Interviewer: The target is a KR domain-containing protein from Bacteroidota: MILSKKEQQRLKQAYGDWALITGASSGIGLALSELIASCNINVILCSRSEDKLHTQASRLKKTYAIDVKVIALDLSEAESIDLLIQQTQGLTISLFVASAGFGTSGNFLQSSIHEEVNMLRLNCEAVLRLTHYFMQHMVYRKKGGIILLSSIVAFQGVPYAAHYAATKAYVQSLAEGTQQEIKGMGVDVLAAIPGPVESGFGQRANMQMGTALNPEEVAKSILKAIGKSKSVLPGLLSKVLVNSLRTAPRFLRVKIMETIMKEFTKHQMG

The starting binder is a nanobody, numbered sequentially rather than by an antibody scheme: QVQLVESGGGLVQVGGSLRLSCVVSGSNFSSDEVGWYRQAPGKRREMVADINYLGVTDYAGSVKGRFTISRDNAKKTSYLQMNNVKPEDTGVYYCRLEDMINYWGQGTQVTVSS

Here is the predicted structure of the unmutated complex.
């Protein structure tokens, strides 16, 4: 699972020197760190899991001729956001990947407010503050890219994942608005729209529409899209679902999402 | 539907061993991060161990060197091998699956007795 040499060169030229990847120890962020490193772009790996970050850093240094910096911080804490900015000073960061985040599901009335606030801080506040900081520096240099992790749930209310969906709507709207404001200033902003049900929903749809994408396939789609598009929906299933839902009234989209999410969260709500 | 079913909990003597299992259904397990968390009476749920889709592990300091997390993607199962257990390991152990959204099992009780 690698990018073509043409794509690697394009990414290096557009976003070279350093890339900062939050959420780099798992999921899409981990996959993105591998593919970005394969483009001979130096990487800063950020997550709260220091051991996983060092393991990935060792792998990348062994495999690619790049520099790797590990920054272990919990970005749900406001002080950690300031520390991340401080620890990246002196490096020219031309690619910022905001992939740190998590989702809650189940009955909203039974949720832990503490966990919900942590999700808001990680999915929204950290994204806002880091995007604001790095976008200013990239616009000044007229060079850079920002990848924001949205979700297919960002486009309507989602019963049984209502707050998670709200945080992704925040990210989606921020991406769309800032993309337009900085148009022509040499900085690319991409909203990546993976589906939160791709593994579970993809298993059901697999017999008819093909396999759901793994994190490496999602990461490849994202990197192929940055600099070419304002958004990307990795995988055929996500494209069909989101585009179909956008043609429906919002109240119907909410009802459809209720049906899907009720089934996926049934076990944990009982 | 995503379901996580923990098993293997029970009573174990101090210094003993116990192996917990978490069987996952309704997801593509191989692409997900899997973790084990525990909750002692009157305390918040805390991370014990997790393992990403590349098989890289992380442990809480209190269990490092004593517990081992593993995964079997063919069986959609995660294991937590608990060795040299201590009284402070007593609690309800929960399996967590992260597929962008966190999914939790119902938990299995582990009680360490002297």
């Amino acid at each position: 699972m690698i990018l073509s040499k043409k794509e690697q060169q394009r990414l290096k030229q557009a976003y070279g020197d350093w890339a900062l990847i939050t959420g780099a120890s798992s999921g899409i962020g981990l996959a993105l760190s591998e593919l970005i490193a394969s483009c001979n772009i130096n990487v800063i790996l950020c997550s709260r899991s220091e051991d996983k970050l060092h393991t990935q850093a060792s792998r990348l240094k062994k495999t690619y001729a790049i520099d790797v910096k590990v920054i272990a911080l919990d970005l749900s804490e406001a002080e950690s956001i300031d520390l991340l900015i401080q620890q990246t000073q002196g490096l020219t960061i031309s690619l910022f990947v905001a992939s740190a985040g998590f989702g809650t599901s189940g009955n909203f009335l039974q949720s832990s407010i503490h966990e919900e606030v942590n999700m808001l801080r990680l999915n929204c506040e950290a994204v806002l503050r880091l995007t604001h900081y790095f976008m200013q520096h990239m616009v000044y240099r007229k060079k850079g890219g920002i990848i924001l992790l949205s979700s297919i749930v960002a486009f309507q209310g989602v019963p049984y994942a209502a707050h998670y969906a709200a945080t992704k709507a925040y990210v989606q709207s921020l991406a769309e608005g800032t993309q337009q404001e900085i148009k022509g200033m040499g900085v690319d902003v991409l909203a990546a729209i993976p589906g939160p049900v791709e593994s579970g929903f993809g298993q059901r749809a697999n017999m008819q529409m093909g396999t759901a994408l793994n994190p490496e396939e999602v990461a490849k789609s994202i990197l192929k899209a940055i600099g070419k598009s304002k958004s990307v929906l990795p995988g055929l299933l996500s494209k069909v679902l989101v585009n179909s839902l956008r043609t429906a009234p919002r109240f119907l989209r909410v009802k459809i999402m209720e049906t899907i999410m009720k089934e996926f969260t049934k076990h944990q709500m009982g | 539907q995503v379901q996580l079913v923990e098993s293997g909990g029970g009573l174990v003597q101090v210094g003993g061993s116990l192996r917990l299992s978490c069987v996952v259904s309704g997801s593509n397990f191989s692409s997900d991060e899997v973790g084990w968390y525990r909750q002692a009476p009157g305390k918040r749920r805390e991370m014990v161990a997790d393992i990403n889709y590349l098989g890289v592990t992380d442990y809480a300091g209190s269990v490092k060197g004593r517990f081992t997390i593993s995964r079997d993607n063919a069986k959609k199962t995660s294991y937590l091998q608990m060795n040299n257990v201590k009284p402070e390991d007593t609690g309800v152990y929960y399996c967590r699956l992260e597929d962008m959204i966190n999914y939790w099992g119902q938990g299995t009780q582990v009680t360490v007795s002297s």

Where does it sit?

Designer: Its CDR1 and CDR2 loops lie against the target's Ser25 to Ala31, Lys52 and Pro215, while CDR3 runs along target Gly103. All structures and binding effects here are computed predictions, not laboratory measurements.

Interviewer: Which way would mutating aspartate 32 to alanine move binding?

Designer: Upward, by prediction. Neither side chain makes a steady target contact from this CDR1 position, so contacts don't explain the gain. This candidate becomes the baseline, the best design so far.

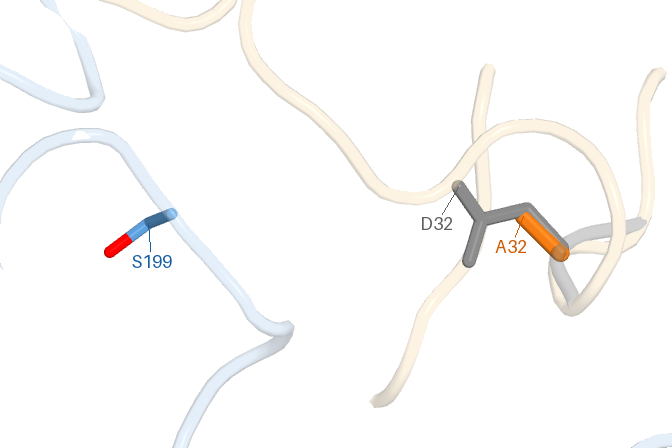
Aspartate 32 to alanine near target Ser199, with the old side chain gray, the new one orange and target residues blue. The close-ups each come from a single predicted structure, whose polar contacts are dashed; a bond that most other predictions lack is treated as absent in the text.

Interviewer: Would aspartate 50 to proline be preferred over that baseline?

Designer: No, it is predicted to be far worse. Asp50, in CDR2, forms a salt bridge with target Lys52; with proline, no reliable binding arrangement emerges. Proline removes the charge and constrains the backbone, and either could matter.

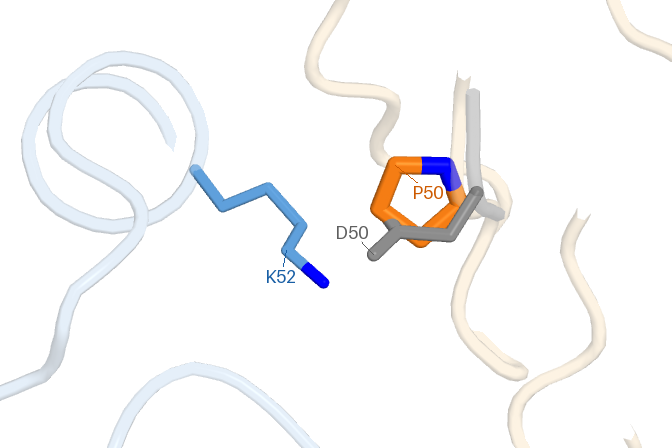
Aspartate 50 to proline, with target Lys52.

Interviewer: Does glutamate 33 to aspartate strengthen or weaken the grip?

Designer: It weakens the predicted grip. Glu33, in CDR1, also pairs with target Lys52. Aspartate keeps the charge but hydrogen-bonds to target Ser26 instead, probably because it is too short to reach the lysine.

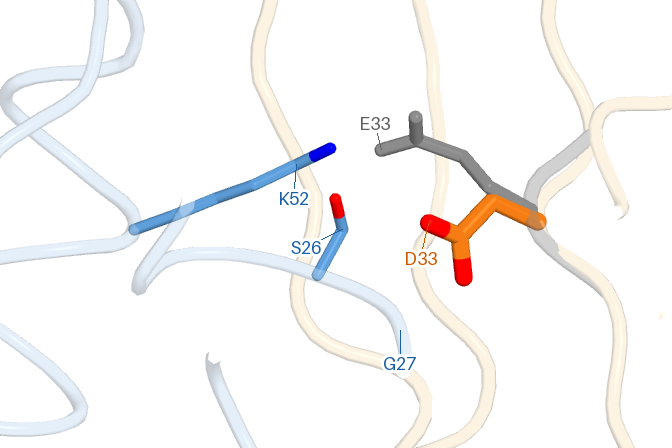
Glutamate 33 to aspartate, with target Ser26, Gly27 and Lys52.

Interviewer: With asparagine 52 to leucine and isoleucine 101 to valine, is the binder stronger or weaker?

Designer: Much weaker, as modelled, with no convincing placement. In CDR2, Asn52 hydrogen-bonds to the target's Ser25 backbone and touches its Ser26. In CDR3, Ile101 rests against target Gly103 and Tyr164. Leucine cannot make that hydrogen bond and valine offers less surface, but their effects can't be separated.

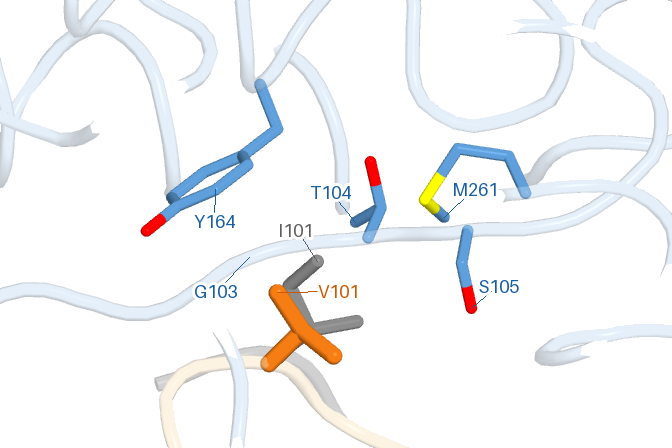
Isoleucine 101 to valine, laid onto the baseline's pose, with target Gly103, Thr104, Ser105, Tyr164 and Met261.

Interviewer: Suppose I claim glutamate 33 to threonine makes a better binder. Do you agree?

Designer: I disagree; it is predicted to bind far worse, and its position on the target becomes uncertain. Threonine has neither the reach nor the charge for target Lys52. Alongside the milder loss with aspartate, that suggests both matter.

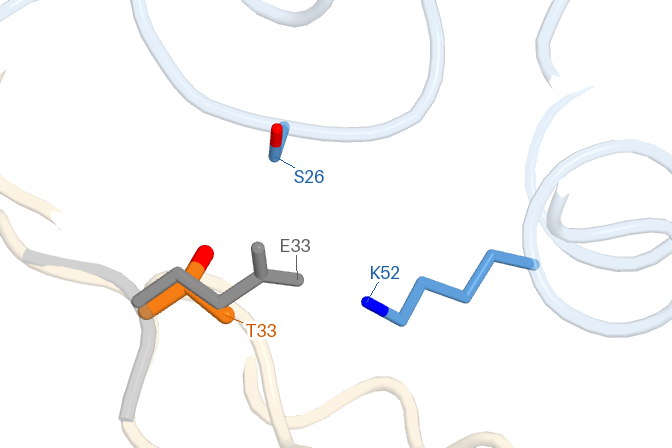
Glutamate 33 to threonine, with target Ser26 and Lys52.

Interviewer: How would asparagine 28 to histidine with asparagine 52 to isoleucine fare?

Designer: Far worse than the baseline, the prediction says, with no dependable pose. Asn28, in CDR1, only grazes target Glu198, whereas isoleucine gives up Asn52's hydrogen bond to target Ser25. I suspect position 52, though neither mutation is isolated.

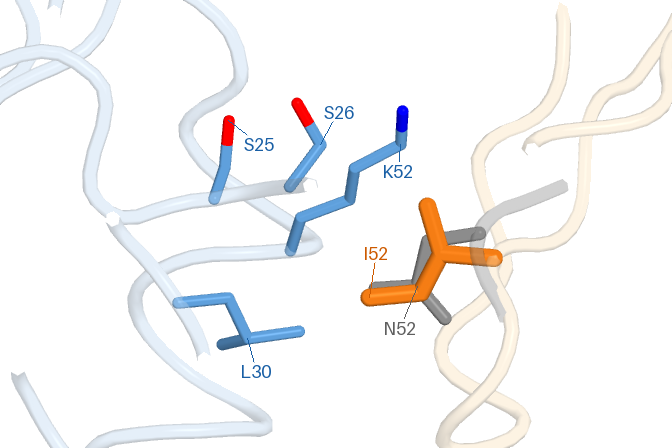
Asparagine 52 to isoleucine, with target Ser25, Ser26, Leu30 and Lys52.

Interviewer: Where do isoleucine 101 to glutamine and tyrosine 103 to phenylalanine take binding?

Designer: Sharply downward in the prediction, leaving the binder without a clear placement. Glutamine puts a polar group where Ile101 meets target Gly103 and Tyr164. Phenylalanine strips the hydroxyl from CDR3's Tyr103, which leans on target Phe264. Either change could be responsible.

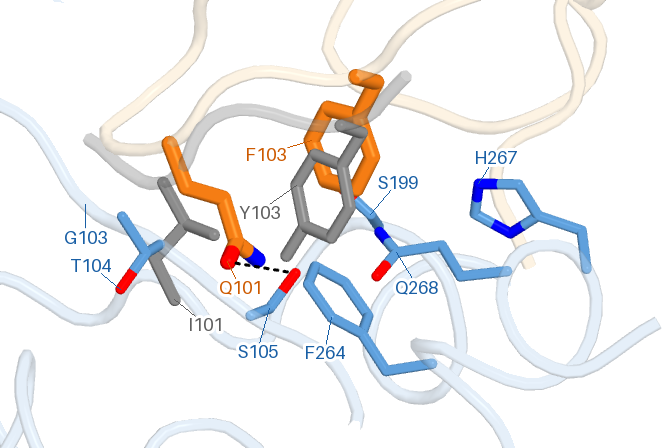
Isoleucine 101 to glutamine and tyrosine 103 to phenylalanine, with target Gly103, Ser105, Phe264 and His267.

Interviewer: Would valine 56 to alanine with aspartate 99 to phenylalanine be preferred?

Designer: Yes, it is expected to bind better. In CDR2, Ala56 keeps valine's contacts with target Lys52 and Thr55. In CDR3, Asp99 has no steady partner, but Phe99 settles against target Ile28, Val197 and Pro215. The binder's Asn52 also picks up target Leu30. Covering that hydrophobic patch is a plausible cause, though unproven in a pair. Both mutations enter the baseline.

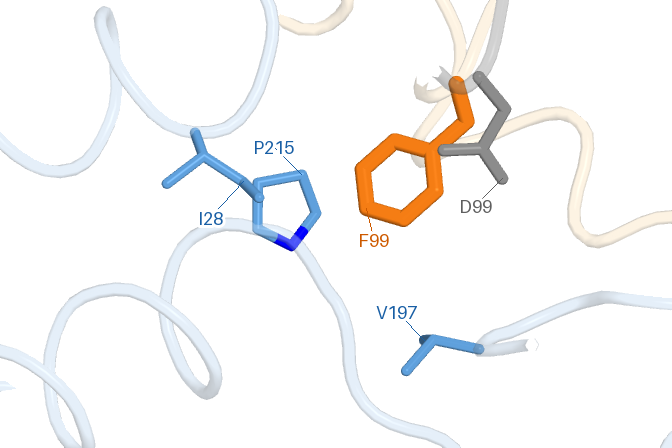
Aspartate 99 to phenylalanine, with target Ile28, Val197 and Pro215.

Interviewer: Do glycine 26 to lysine and asparagine 52 to aspartate tighten or loosen the grip?

Designer: They loosen it greatly in the model, and no trustworthy pose remains. Lysine adds bulk where CDR1's Gly26 skims target Glu198, Gly200 and Gln203. Aspartate resembles Asn52 in shape but lacks its hydrogen-bond donor, which target Ser25 may need. Again, the blame can't be divided.

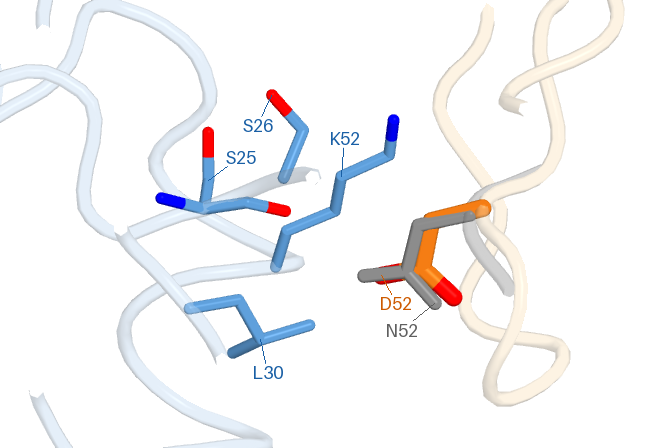
Asparagine 52 to aspartate, with target Ser25, Ser26, Leu30 and Lys52.

Interviewer: Would you call the binder stronger or weaker with asparagine 102 to arginine?

Designer: Stronger, by prediction. This CDR3 residue keeps its backbone hydrogen bonds to target Gly103 and Ser105. The longer side chain adds packing against the target's Phe102 and a salt bridge to its Glu115, which together seem to outweigh the like charge of nearby target Arg48. Arg102 joins the baseline.

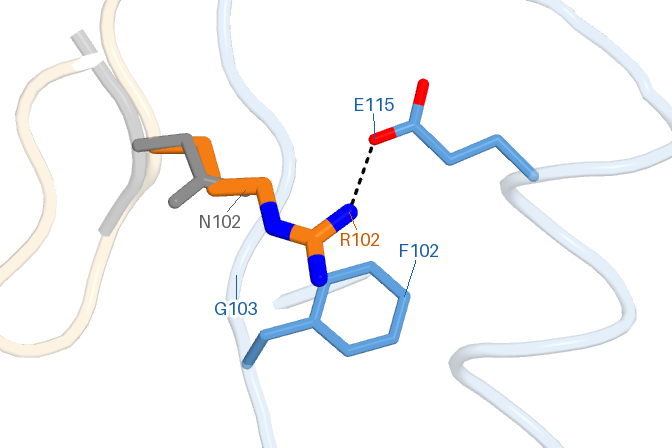
Asparagine 102 to arginine, with target Phe102, Gly103 and Glu115.

Interviewer: Say I claim serine 31 to threonine with tyrosine 53 to isoleucine improves binding. Agreed?

Designer: No, predicted binding is far worse. In CDR1, Thr31 keeps target Pro215 and adds target Asn214. In CDR2, Ile53 retains Pro215 but loses tyrosine's contacts with target Gly27 and Leu30, while the binder's Asn52 loses its packing on target Ser26, Leu30 and Lys52. The ring may support this loop, although threonine could contribute to the loss.

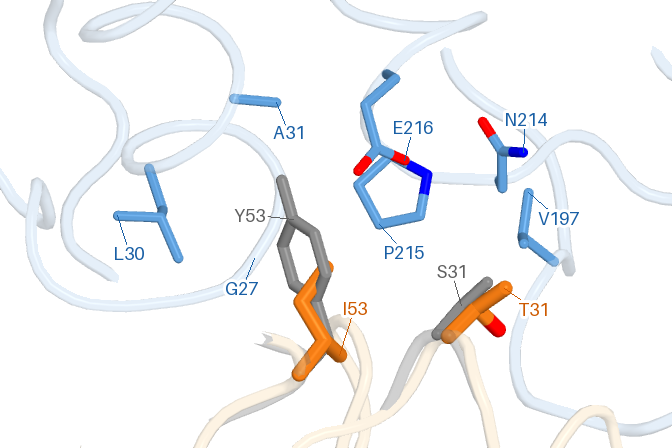
Tyrosine 53 to isoleucine and serine 31 to threonine, with target Gly27, Leu30, Asn214 and Pro215.

Interviewer: How would tyrosine 53 to histidine fare?

Designer: About level with the baseline, as computed. Histidine also loses target Gly27 and Leu30, and the binder's Asn52 loses Leu30, but the new ring stays on target Pro215 and hydrogen-bonds to target Glu216. That bond may compensate. The baseline keeps tyrosine.

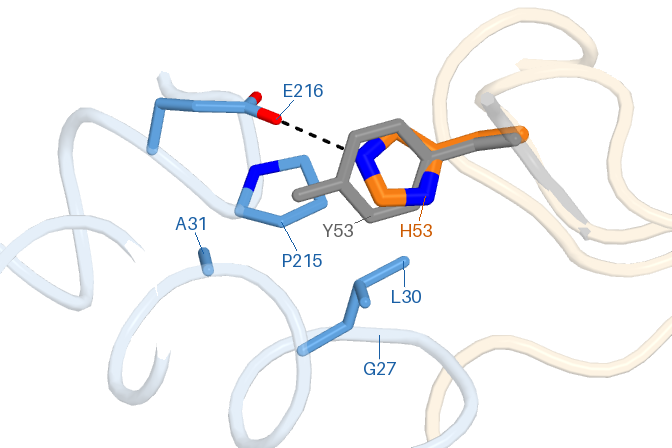
Tyrosine 53 to histidine, with target Gly27, Leu30, Pro215 and Glu216.

Interviewer: In what direction would aspartate 58 to threonine move binding?

Designer: Downward, by prediction. Asp58, in CDR2, hydrogen-bonds to target Ser49 and touches target Lys52, despite lying near the negative target Asp51. Threonine keeps only the lysine contact, so the lost bond and charge may cost more than the relieved repulsion returns.

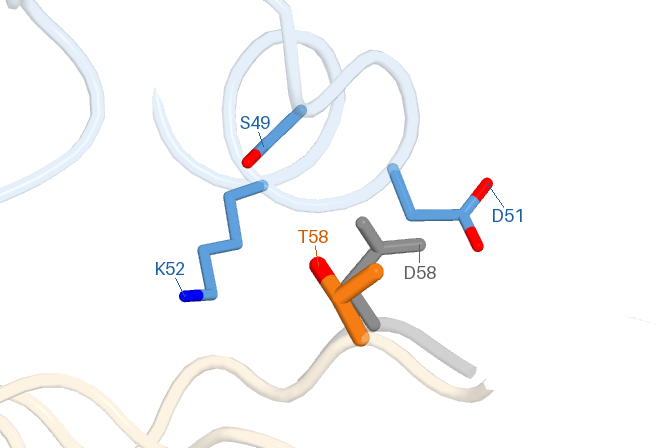
Aspartate 58 to threonine, with target Ser49, Asp51 and Lys52.

Interviewer: Would aspartate 58 to glycine with arginine 102 to glutamine be preferred?

Designer: No, the two designs are predicted to bind about equally. Gly58 loses target Ser49 and only brushes target Lys52. Gln102 keeps the backbone bonds and the packing on target Phe102, shedding both the attraction to target Glu115 and the repulsion from target Arg48. So neither the Ser49 bond nor the Glu115 bridge looks indispensable, though one mutation might mask the other. The baseline stands.

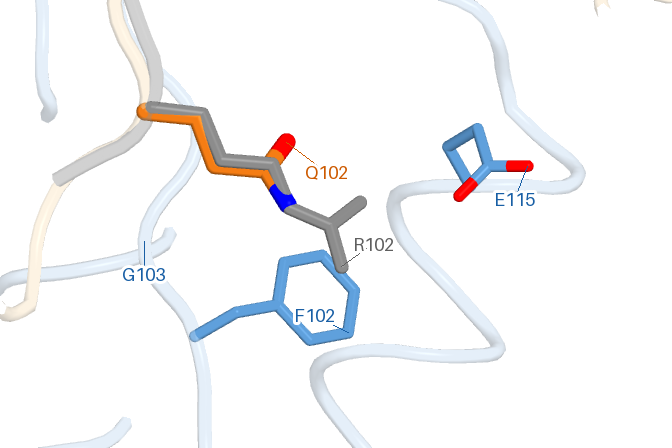
Arginine 102 to glutamine, with target Phe102, Gly103 and Glu115.

Interviewer: Does leucine 54 to arginine weaken or strengthen the grip?

Designer: Neither; the modelled grip is essentially unchanged. This CDR2 position still touches target Leu30, and arginine adds salt bridges to target Glu34 and Glu216. However, it approaches the positive target Arg59, and the binder's Asn52 loses Leu30. These may cancel out. Leucine stays.

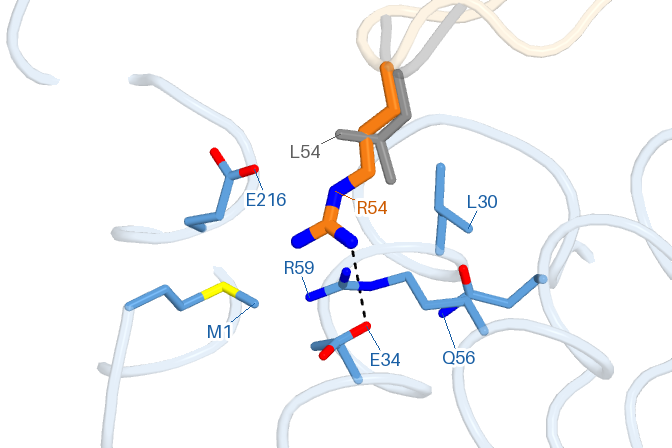
Leucine 54 to arginine, with target Leu30, Glu34, Arg59 and Glu216.

Interviewer: Is the binder stronger or weaker with methionine 100 to leucine?

Designer: Comparable, in the prediction. Both hydrophobic residues let CDR3 bond backbone to backbone with target Gly103 and touch target Pro194. Leucine adds target Val197, while the binder's Ser27 and Tyr103 gain target Ser199 and Gln268, respectively, without evident benefit. Methionine stays.

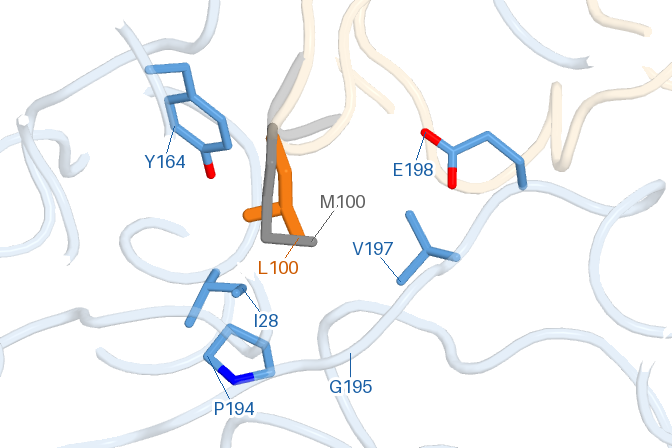
Methionine 100 to leucine, with target Tyr164, Pro194 and Val197.

Interviewer: Which design comes out best overall?

Designer: The one carrying Ala32, Ala56, Phe99 and Arg102, predicted to bind far better than the start, with a confidently modelled interface: QVQLVESGGGLVQVGGSLRLSCVVSGSNFSSAEVGWYRQAPGKRREMVADINYLGATDYAGSVKGRFTISRDNAKKTSYLQMNNVKPEDTGVYYCRLEFMIRYWGQGTQVTVSS

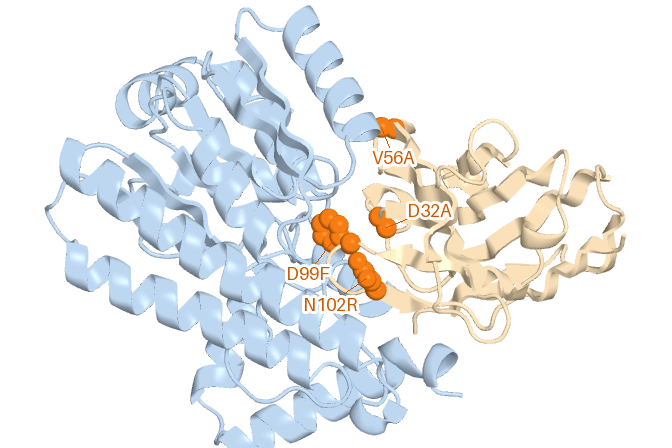
The final complex, with the target pale blue, the binder pale orange and the changed side chains as orange spheres.

Interviewer: What does this target want from a binder?

Designer: The predictions favor acidic residues around target Lys52, namely the long Glu33 and Asp50, with aspartate preferred to threonine at binder position 58. They favor a ring at 53 against target Pro215, and probably asparagine at 52 for the target's Ser25 backbone, though its replacements always come paired.

In CDR3, they favor backbone bonds to target Gly103, a hydrophobic residue at 100 and a long polar side chain at 102 against target Phe102. Evidence from pairs also points to Phe99 on the target's Ile28 and Pro215 patch, and to keeping Ile101 beside target Tyr164. Alanine beats aspartate at 32, for reasons the contacts don't show.

They argue against shortening Glu33, putting proline at 50, or assuming that extra salt bridges, like those of Arg54, must improve binding.